Shaping a minibinder against a bacterial enamine/imine deaminase

How does a small protein grip a surface that offers mostly backbone and small side chains? This site on a bacterial enamine/imine deaminase presents the edge of a strand, a loop and the end of a helix. A binder has to satisfy backbone hydrogen bonds that water would otherwise supply, while fitting closely against alanines and glycines.

The target sequence is: MQFHMIAGGPTPVAPFSHAVETDGFVFVTGQMPDTPAAPGVLPEGIEAQTRNVMENLKIVLAGLGLGLEHVTMARVYLTRFKEDYAAMNATYRSYFAEGRLPARTCVGVTGLAYDALIEIDLVARRPEAP

Our 81-residue starting binder is: SYLRREAEKIAEKVLKKLKRDYGIEVKAEVKYDPGLPYIKIVLYIGDRILTVTIFKYILAAWIRNGEHSKFFNFMLNAVLQ

The two are predicted to dock like this:
């Protein structure tokens, strides 16, 4: 089991690794909608927050030599589910190629750190060496 | 390479501090590939394997700006966490 930390990536403000890897599966920690340049500072609105979360996930994956195309499962957590679900989906969808959507769970939750509207975690699969 | 050597120097300072101030023995392996956009530092801490990755352009920028301590502190905190 390997533990991964990405320097200059999303700021680790709590006890977690950016990812843990075992048997070719990569478990990516839930990402907040801040940016590495401004930890704890959130943009207004679900569209901008979803974009920041997806960009943070890409940063962590890129540090592992992976991209969103390697994602098998995504879990989406919304604090305002009914209000934000449709707009979140539109932004989220734009990150994946046609016909390449990963498995997903999306649920409403009571709250997230910094009063964030959204958090996402992932499972990815490292391709086998040829 | 210059970035590989700088990463090695920073890792070695982290190892010295961990031993001196925390009594923690760590072995480090710097993995550098000219064809990849990042450098990996694999840290062996007893049975724990911790890989700290930094993109080459970020490390280069931190060195250019005199901000080597950002990478030092990141590695140190990652071990102690």
């Amino acid at each position: 089991m390997q533990f991964h930390m990405i320097a200059g990536g999303p700021t680790p403000v709590a006890p977690f690794s950016h990812a843990v890897e075992t048997d070719g599966f990569v478990f990516v920690t839930g990402q907040m909608p801040d940016t590495p340049a401004a930890p704890g500072v959130l943009p207004e609105g679900i569209e901008a927050q979803t974009r920041n979360v997806m960009e943070n996930l890409k940063i962590v994956l890129a540090g592992l030599g992976l991209g969103l195309e390697h994602v098998t499962m995504a879990r989406v957590y919304l604090t305002r589910f009914k209000e934000d679900y449709a707009a979140m989906n539109a932004t989220y969808r734009s990150y994946f190629a046609e016909g390449r959507l990963p498995a997903r769970t999306c649920v409403g939750v009571t709250g997230l750190a910094y009063d964030a509207l959204i958090e996402i975690d992932l499972v990815a699969r490292r391709p086998e060496a040829p | 390479s210059y970035l590989r050597r700088e990463a090695e120097k920073i890792a070695e300072k982290v190892l010295k501090k961990l031993k001196r101030d925390y009594g923690i023995e760590v072995k480090a392996e710097v993995k550098y590939d000219p064809g990849l956009p990042y450098i990996k530092i694999v840290l062996y801490i007893g049975d724990r394997i911790l890989t700290v990755t930094i993109f080459k352009y970020i490390l280069a920028a931190w060195i250019r700006n005199g901000e080597h301590s950002k990478f030092f502190n990141f590695m140190l905190n990652a071990v102690l966490q």

All structures and outcomes here come from computation, and none has been measured.

At the start, the binder's third strand pairs with the backbone of target F3, M5 and A7, with nonpolar side chains gathered around it. Each step makes one or more swaps in the binder and is compared with the current lead, the best design so far. Target residues are always labelled as such.

We begin with Y57N, in the second helix, where the tyrosine has no steady hold on the target. The calculation favors this swap, and we keep it. The asparagine makes no steady contact either, but binder T51 gains a hydrogen bond to target Q2, so the benefit may be indirect.

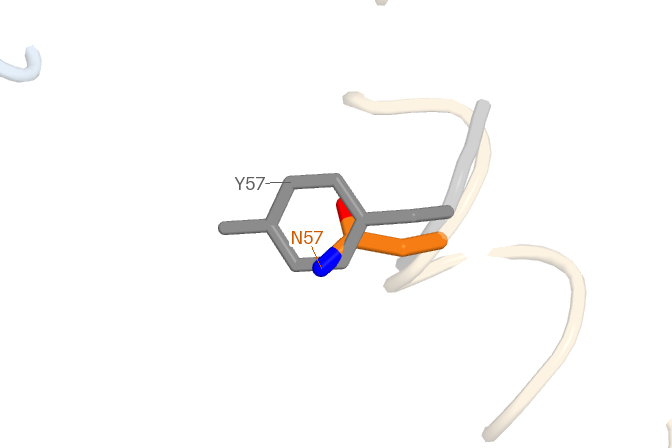
Y57N, with the old side chain gray and the new one orange; target residues, blue in close-ups, are too distant to appear here. The close-ups each come from a single predicted structure, whose polar contacts are dashed; the discussion ignores those that don't recur across predictions.

Next come I58Y and F71Y, at helical positions that rest on target G8 and A7 respectively. The pair ranks far worse. Y58 still meets target G8, but Y71 has no steady contact, and binder W62 leaves target G8. Although binder T51 and T53 gain contacts, the tyrosines may disturb the fit around the target's loop.

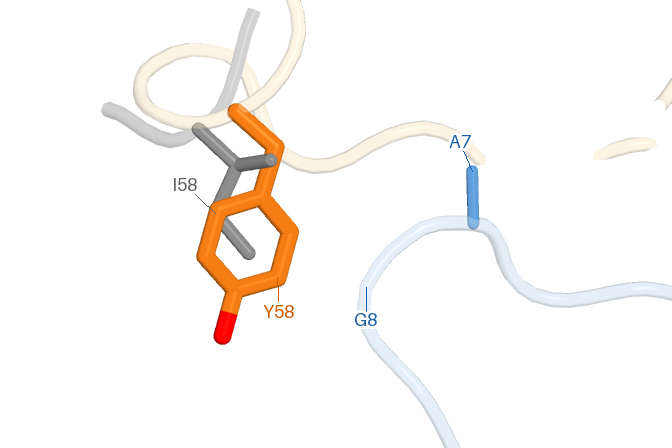
I58Y beside target A7 and G8.

Now we combine I49W, T51Y and F74I. I49 and T51 pair with the target strand and touch target Q2, while F74, in the third helix, covers target M5, I6, A7 and P12. Predicted binding is far worse. No reliable bound arrangement emerges, so we cannot trace the loss to any one swap.

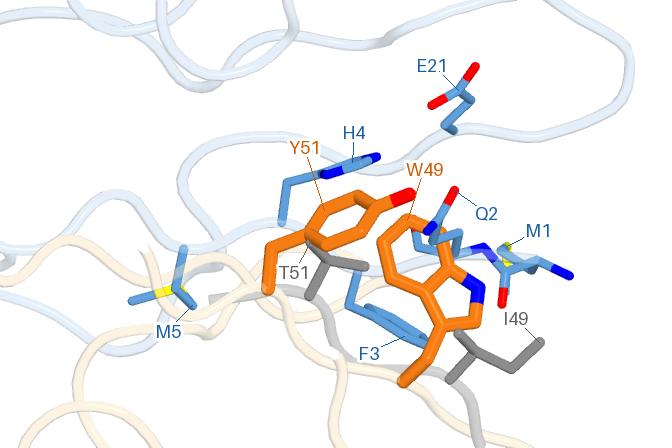
T51Y and I49W, overlaid on the earlier design's pose, near target M1 through M5 and E21.

L36K and H68R change a loop residue and a third-helix residue, neither in lasting contact with the target. This design ranks better and becomes the current lead. The new side chains also stay off the interface, so the contacts do not explain the gain.

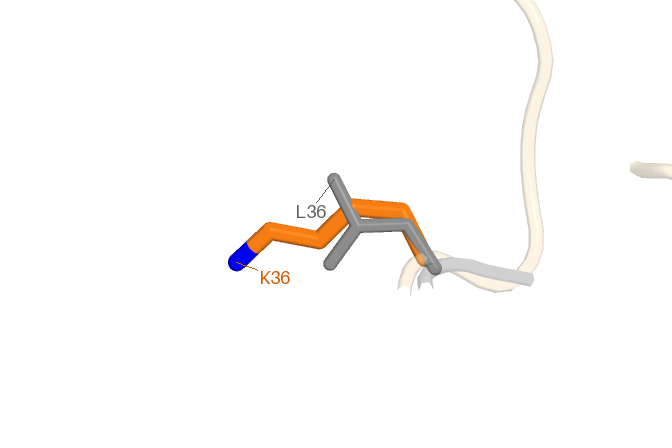
L36K, with no target residue near enough to draw.

What about T51Y alone? The threonine hydrogen bonds to target Q2, and its backbone pairs with target F3 and M5. The swap is disfavored. Tyrosine preserves the pairing and lies against target Q2 and H4, but gives up the bond to the glutamine, apparently a poor trade in these surroundings.

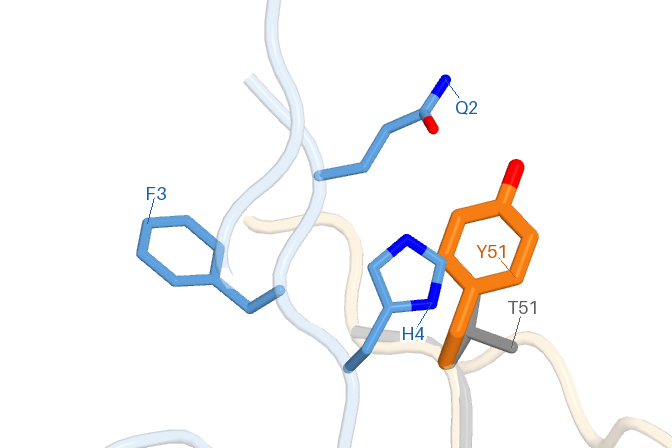
T51Y with target Q2, F3 and H4.

We turn to the target's helix with Y38F, K40N and F55M. Y38 lies on target G63 and G65, K40 grazes target G63 and L64, and F55 covers target A62 and G63. The result ranks worse. F38 retains only target G65, N40 brushes target G63, M55 has no steady contact, and binder W62 loses target A7. Thinner coverage of the helix end is a plausible cause.

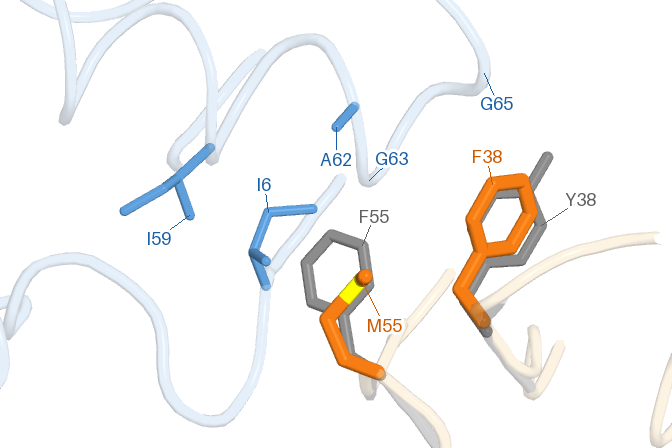
Y38F and F55M near target I59, A62, G63 and G65.

The next step joins L50D, F55Y and Q81N. L50 sits against target F3, F55 against target A62 and G63, and Q81 hydrogen bonds to the backbone of target F16. The calculation strongly disfavors the combination and cannot place the binder with confidence. A charge beside target F3 could be costly, though nothing isolates that effect.

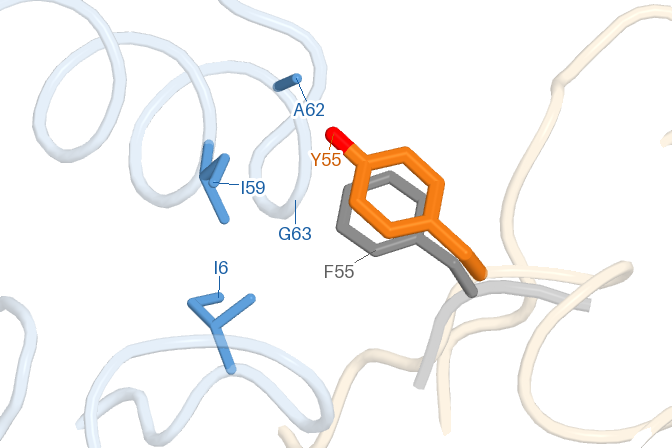
F55Y among target I6, I59, A62 and G63.

Now L18A accompanies T51Y. L18, in the first helix, has no regular target partner, while T51 bonds to target Q2, F3 and M5. Together they rank far worse. Y51 again lies on target Q2 and H4, binder T53 gains a bond to the backbone of target G63, and binder W62 loses target A7. Since the drop exceeds that of T51Y alone, shortening L18 probably adds its own cost.

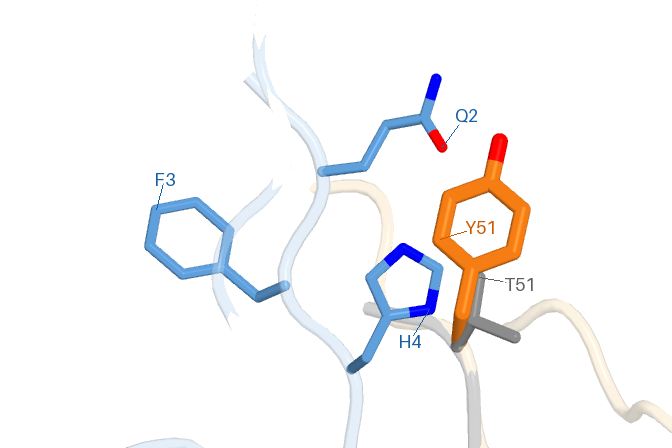
T51Y alongside target Q2, F3 and H4.

With F55I, we change only the ring lying over target A62 and G63. This variant is predicted to bind far worse. Isoleucine finds no steady contact, and binder Y38 loses target G63. A flat ring can settle on the backbone that glycine leaves exposed, where a shorter, branched side chain probably cannot reach.

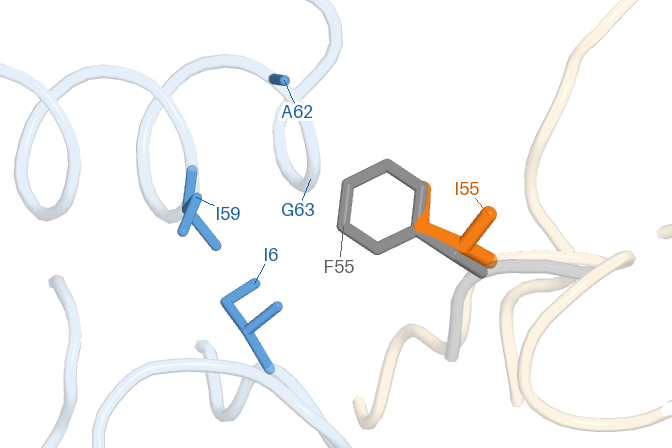
F55I with target I6, I59, A62 and G63.

Consider V52T, F71A and Q81F. V52 just brushes target M5, F71 rests on target A7, and Q81 bonds to the backbone of target F16. The trio is heavily disfavored, and its position on the target is uncertain. Removing a ring at 71 or a hydrogen-bonding amide at 81 might contribute, as might added polarity at 52.

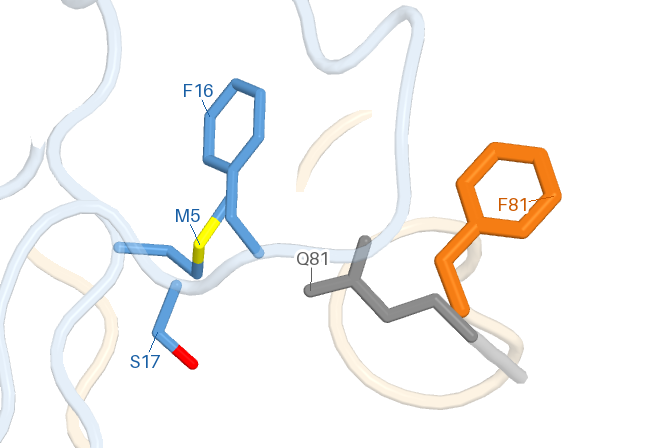
Q81F near target M5, F16 and S17.

L50W, F55L and Q81Y replace the residues that meet target F3, the target's helix end and the backbone of target F16. This design ranks far worse, with no trustworthy model of the complex. Losing the ring at 55 is a reasonable suspect given F55I, but the other swaps may matter too.

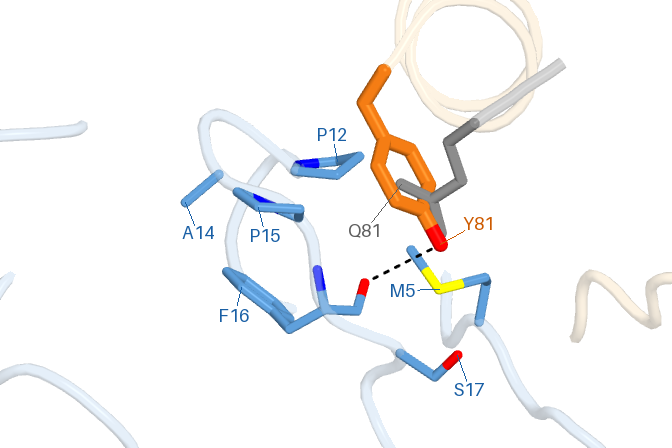
Q81Y near target M5, P12, F16 and S17.

Here is L18A by itself, at that first-helix position without a steady target contact. It is predicted to bind worse. Alanine also stays off the target, yet binder T51 loses its hydrogen bond to target Q2. Perhaps the leucine supports the fold that positions the binding strand.

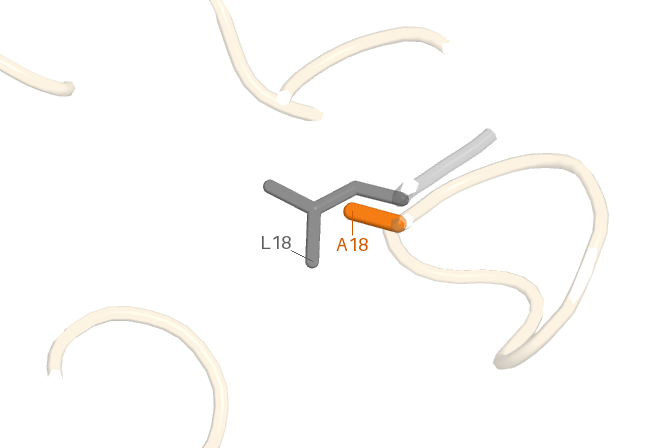
L18A, with no target residue within drawing range.

We then pair I49V with F55Y. I49 makes a backbone bond to target F3, and F55 covers target A62 and G63. The calculation disfavors them by a wide margin. V49 keeps its bond, while Y55 exchanges packing for hydrogen bonds to the backbone of target I59 and G63. Binder Y38 loses target G65 and binder W62 loses target A7, suggesting that accommodating the hydroxyl may shift the wider fit.

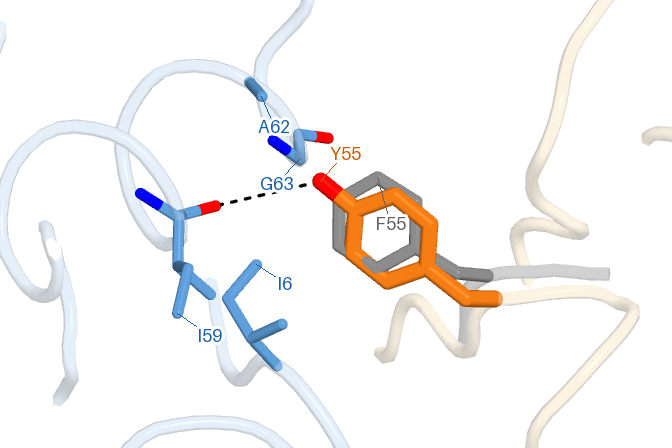
F55Y beside target I6, I59, A62 and G63.

Take K40S, T51Y and A61E together. K40 skims target G63 and L64, T51 bonds to target Q2 and the paired strand, and A61, in the second helix, has no steady contact. The design is predicted to bind better, and all three swaps enter the current lead. Y51 keeps the backbone pairing and lies on target Q2 and H4, while S40 and E61 have no lasting target partners. Because T51Y alone ranks worse with the same contacts, one or both companions seem to make the difference, by a route the contacts do not reveal.

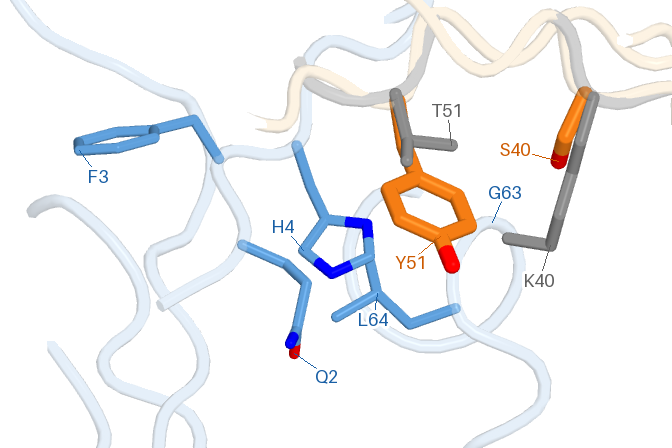
T51Y and K40S with target Q2, F3, H4, G63 and L64.

F74T replaces the ring that spans target M5, I6, A7 and P12. It ranks far worse. Threonine reaches only target A7, and binder I58 comes away from target G8. The phenylalanine likely provides a broad nonpolar surface that a small polar residue cannot match.

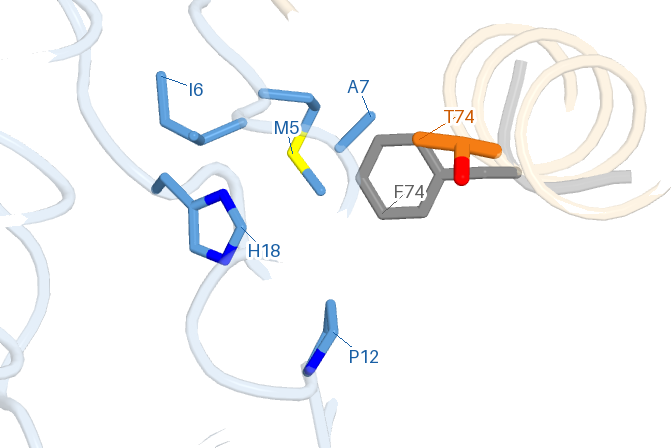
F74T among target M5, I6, A7, P12 and H18.

Another step makes Y38H, I49L and F71I. Y38 covers target G63 and G65, I49 touches target Q2 and pairs with target F3, and F71 meets target A7. These swaps are disfavored. L49 preserves its contacts, but H38 and I71 only graze the target, which points tentatively to looser packing at those two positions.

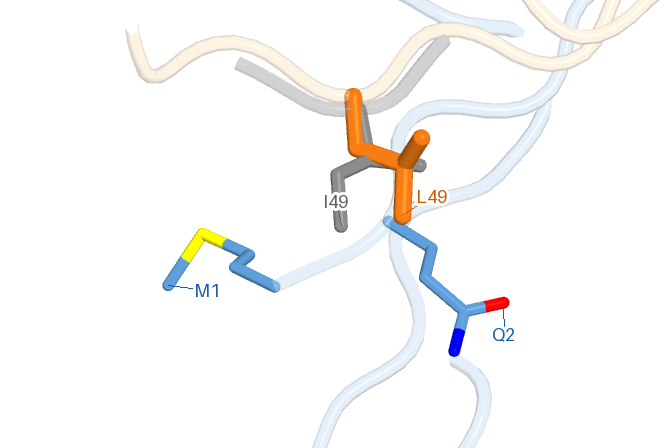
I49L beside target M1 and Q2.

Now we try I54V, I58L and Q81V, where the old residues meet target A7, G8 and the F16 backbone respectively. Predicted binding is much worse. V54 keeps its contact, L58 only skims the loop, and binder W62 loses target G8. V81 trades the hydrogen bond for contact with target P12, and binder F74 adds target H18. Those additions apparently cannot offset what is lost.

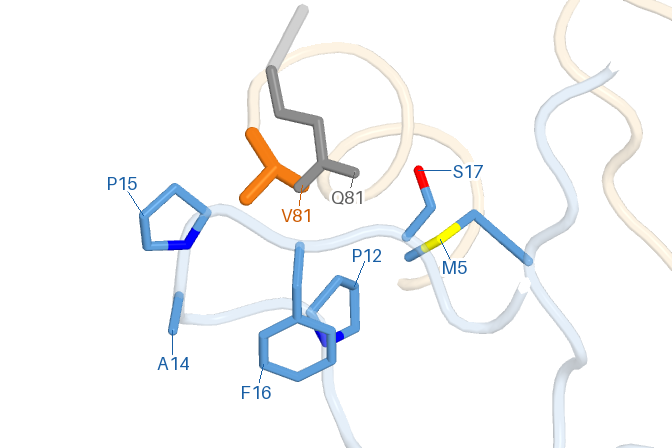
Q81V near target M5, P12, F16 and S17.

The best design overall therefore carries L36K, K40S, T51Y, Y57N, A61E and H68R. It ranks far better than the start, and its interface is predicted with confidence.

Its sequence is: SYLRREAEKIAEKVLKKLKRDYGIEVKAEVKYDPGKPYISIVLYIGDRILYVTIFKNILAEWIRNGERSKFFNFMLNAVLQ

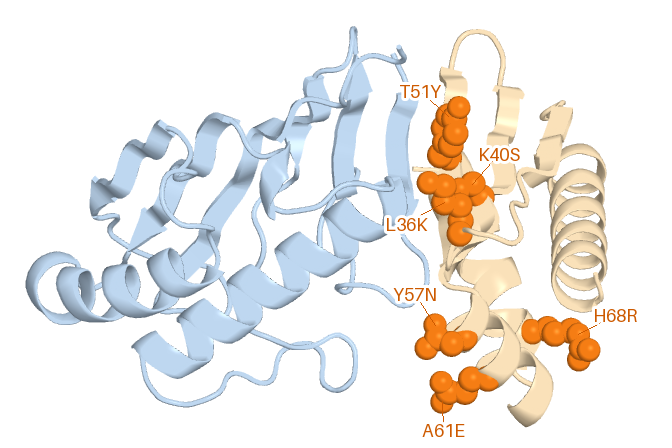
The whole final complex, with the target pale blue, the binder pale orange and side chains that differ from the start as orange spheres.

So what does this target want? The predictions favor a binder strand whose positions 49, 51 and 53 pair with the backbone of target F3, M5 and A7, flanked by broad nonpolar side chains. The clearest cases are binder F55, over target A62 and G63, and binder F74, across target M5, I6, A7 and P12. With less certainty, since these change only in combinations, they favor Y38 at the target's helix end, L50 against target F3, hydrophobic I54, I58 and F71 around target A7 and G8, and Q81 bonding to the backbone of target F16.

The predictions argue against shrinking those rings, making that packing more polar, or trimming binder L18 to alanine. They favor tyrosine at binder position 51 only in the company of S40 and E61. And every favored step puts polar or charged residues at positions with little or no target contact, so the rest of the binder deserves attention along with its interface.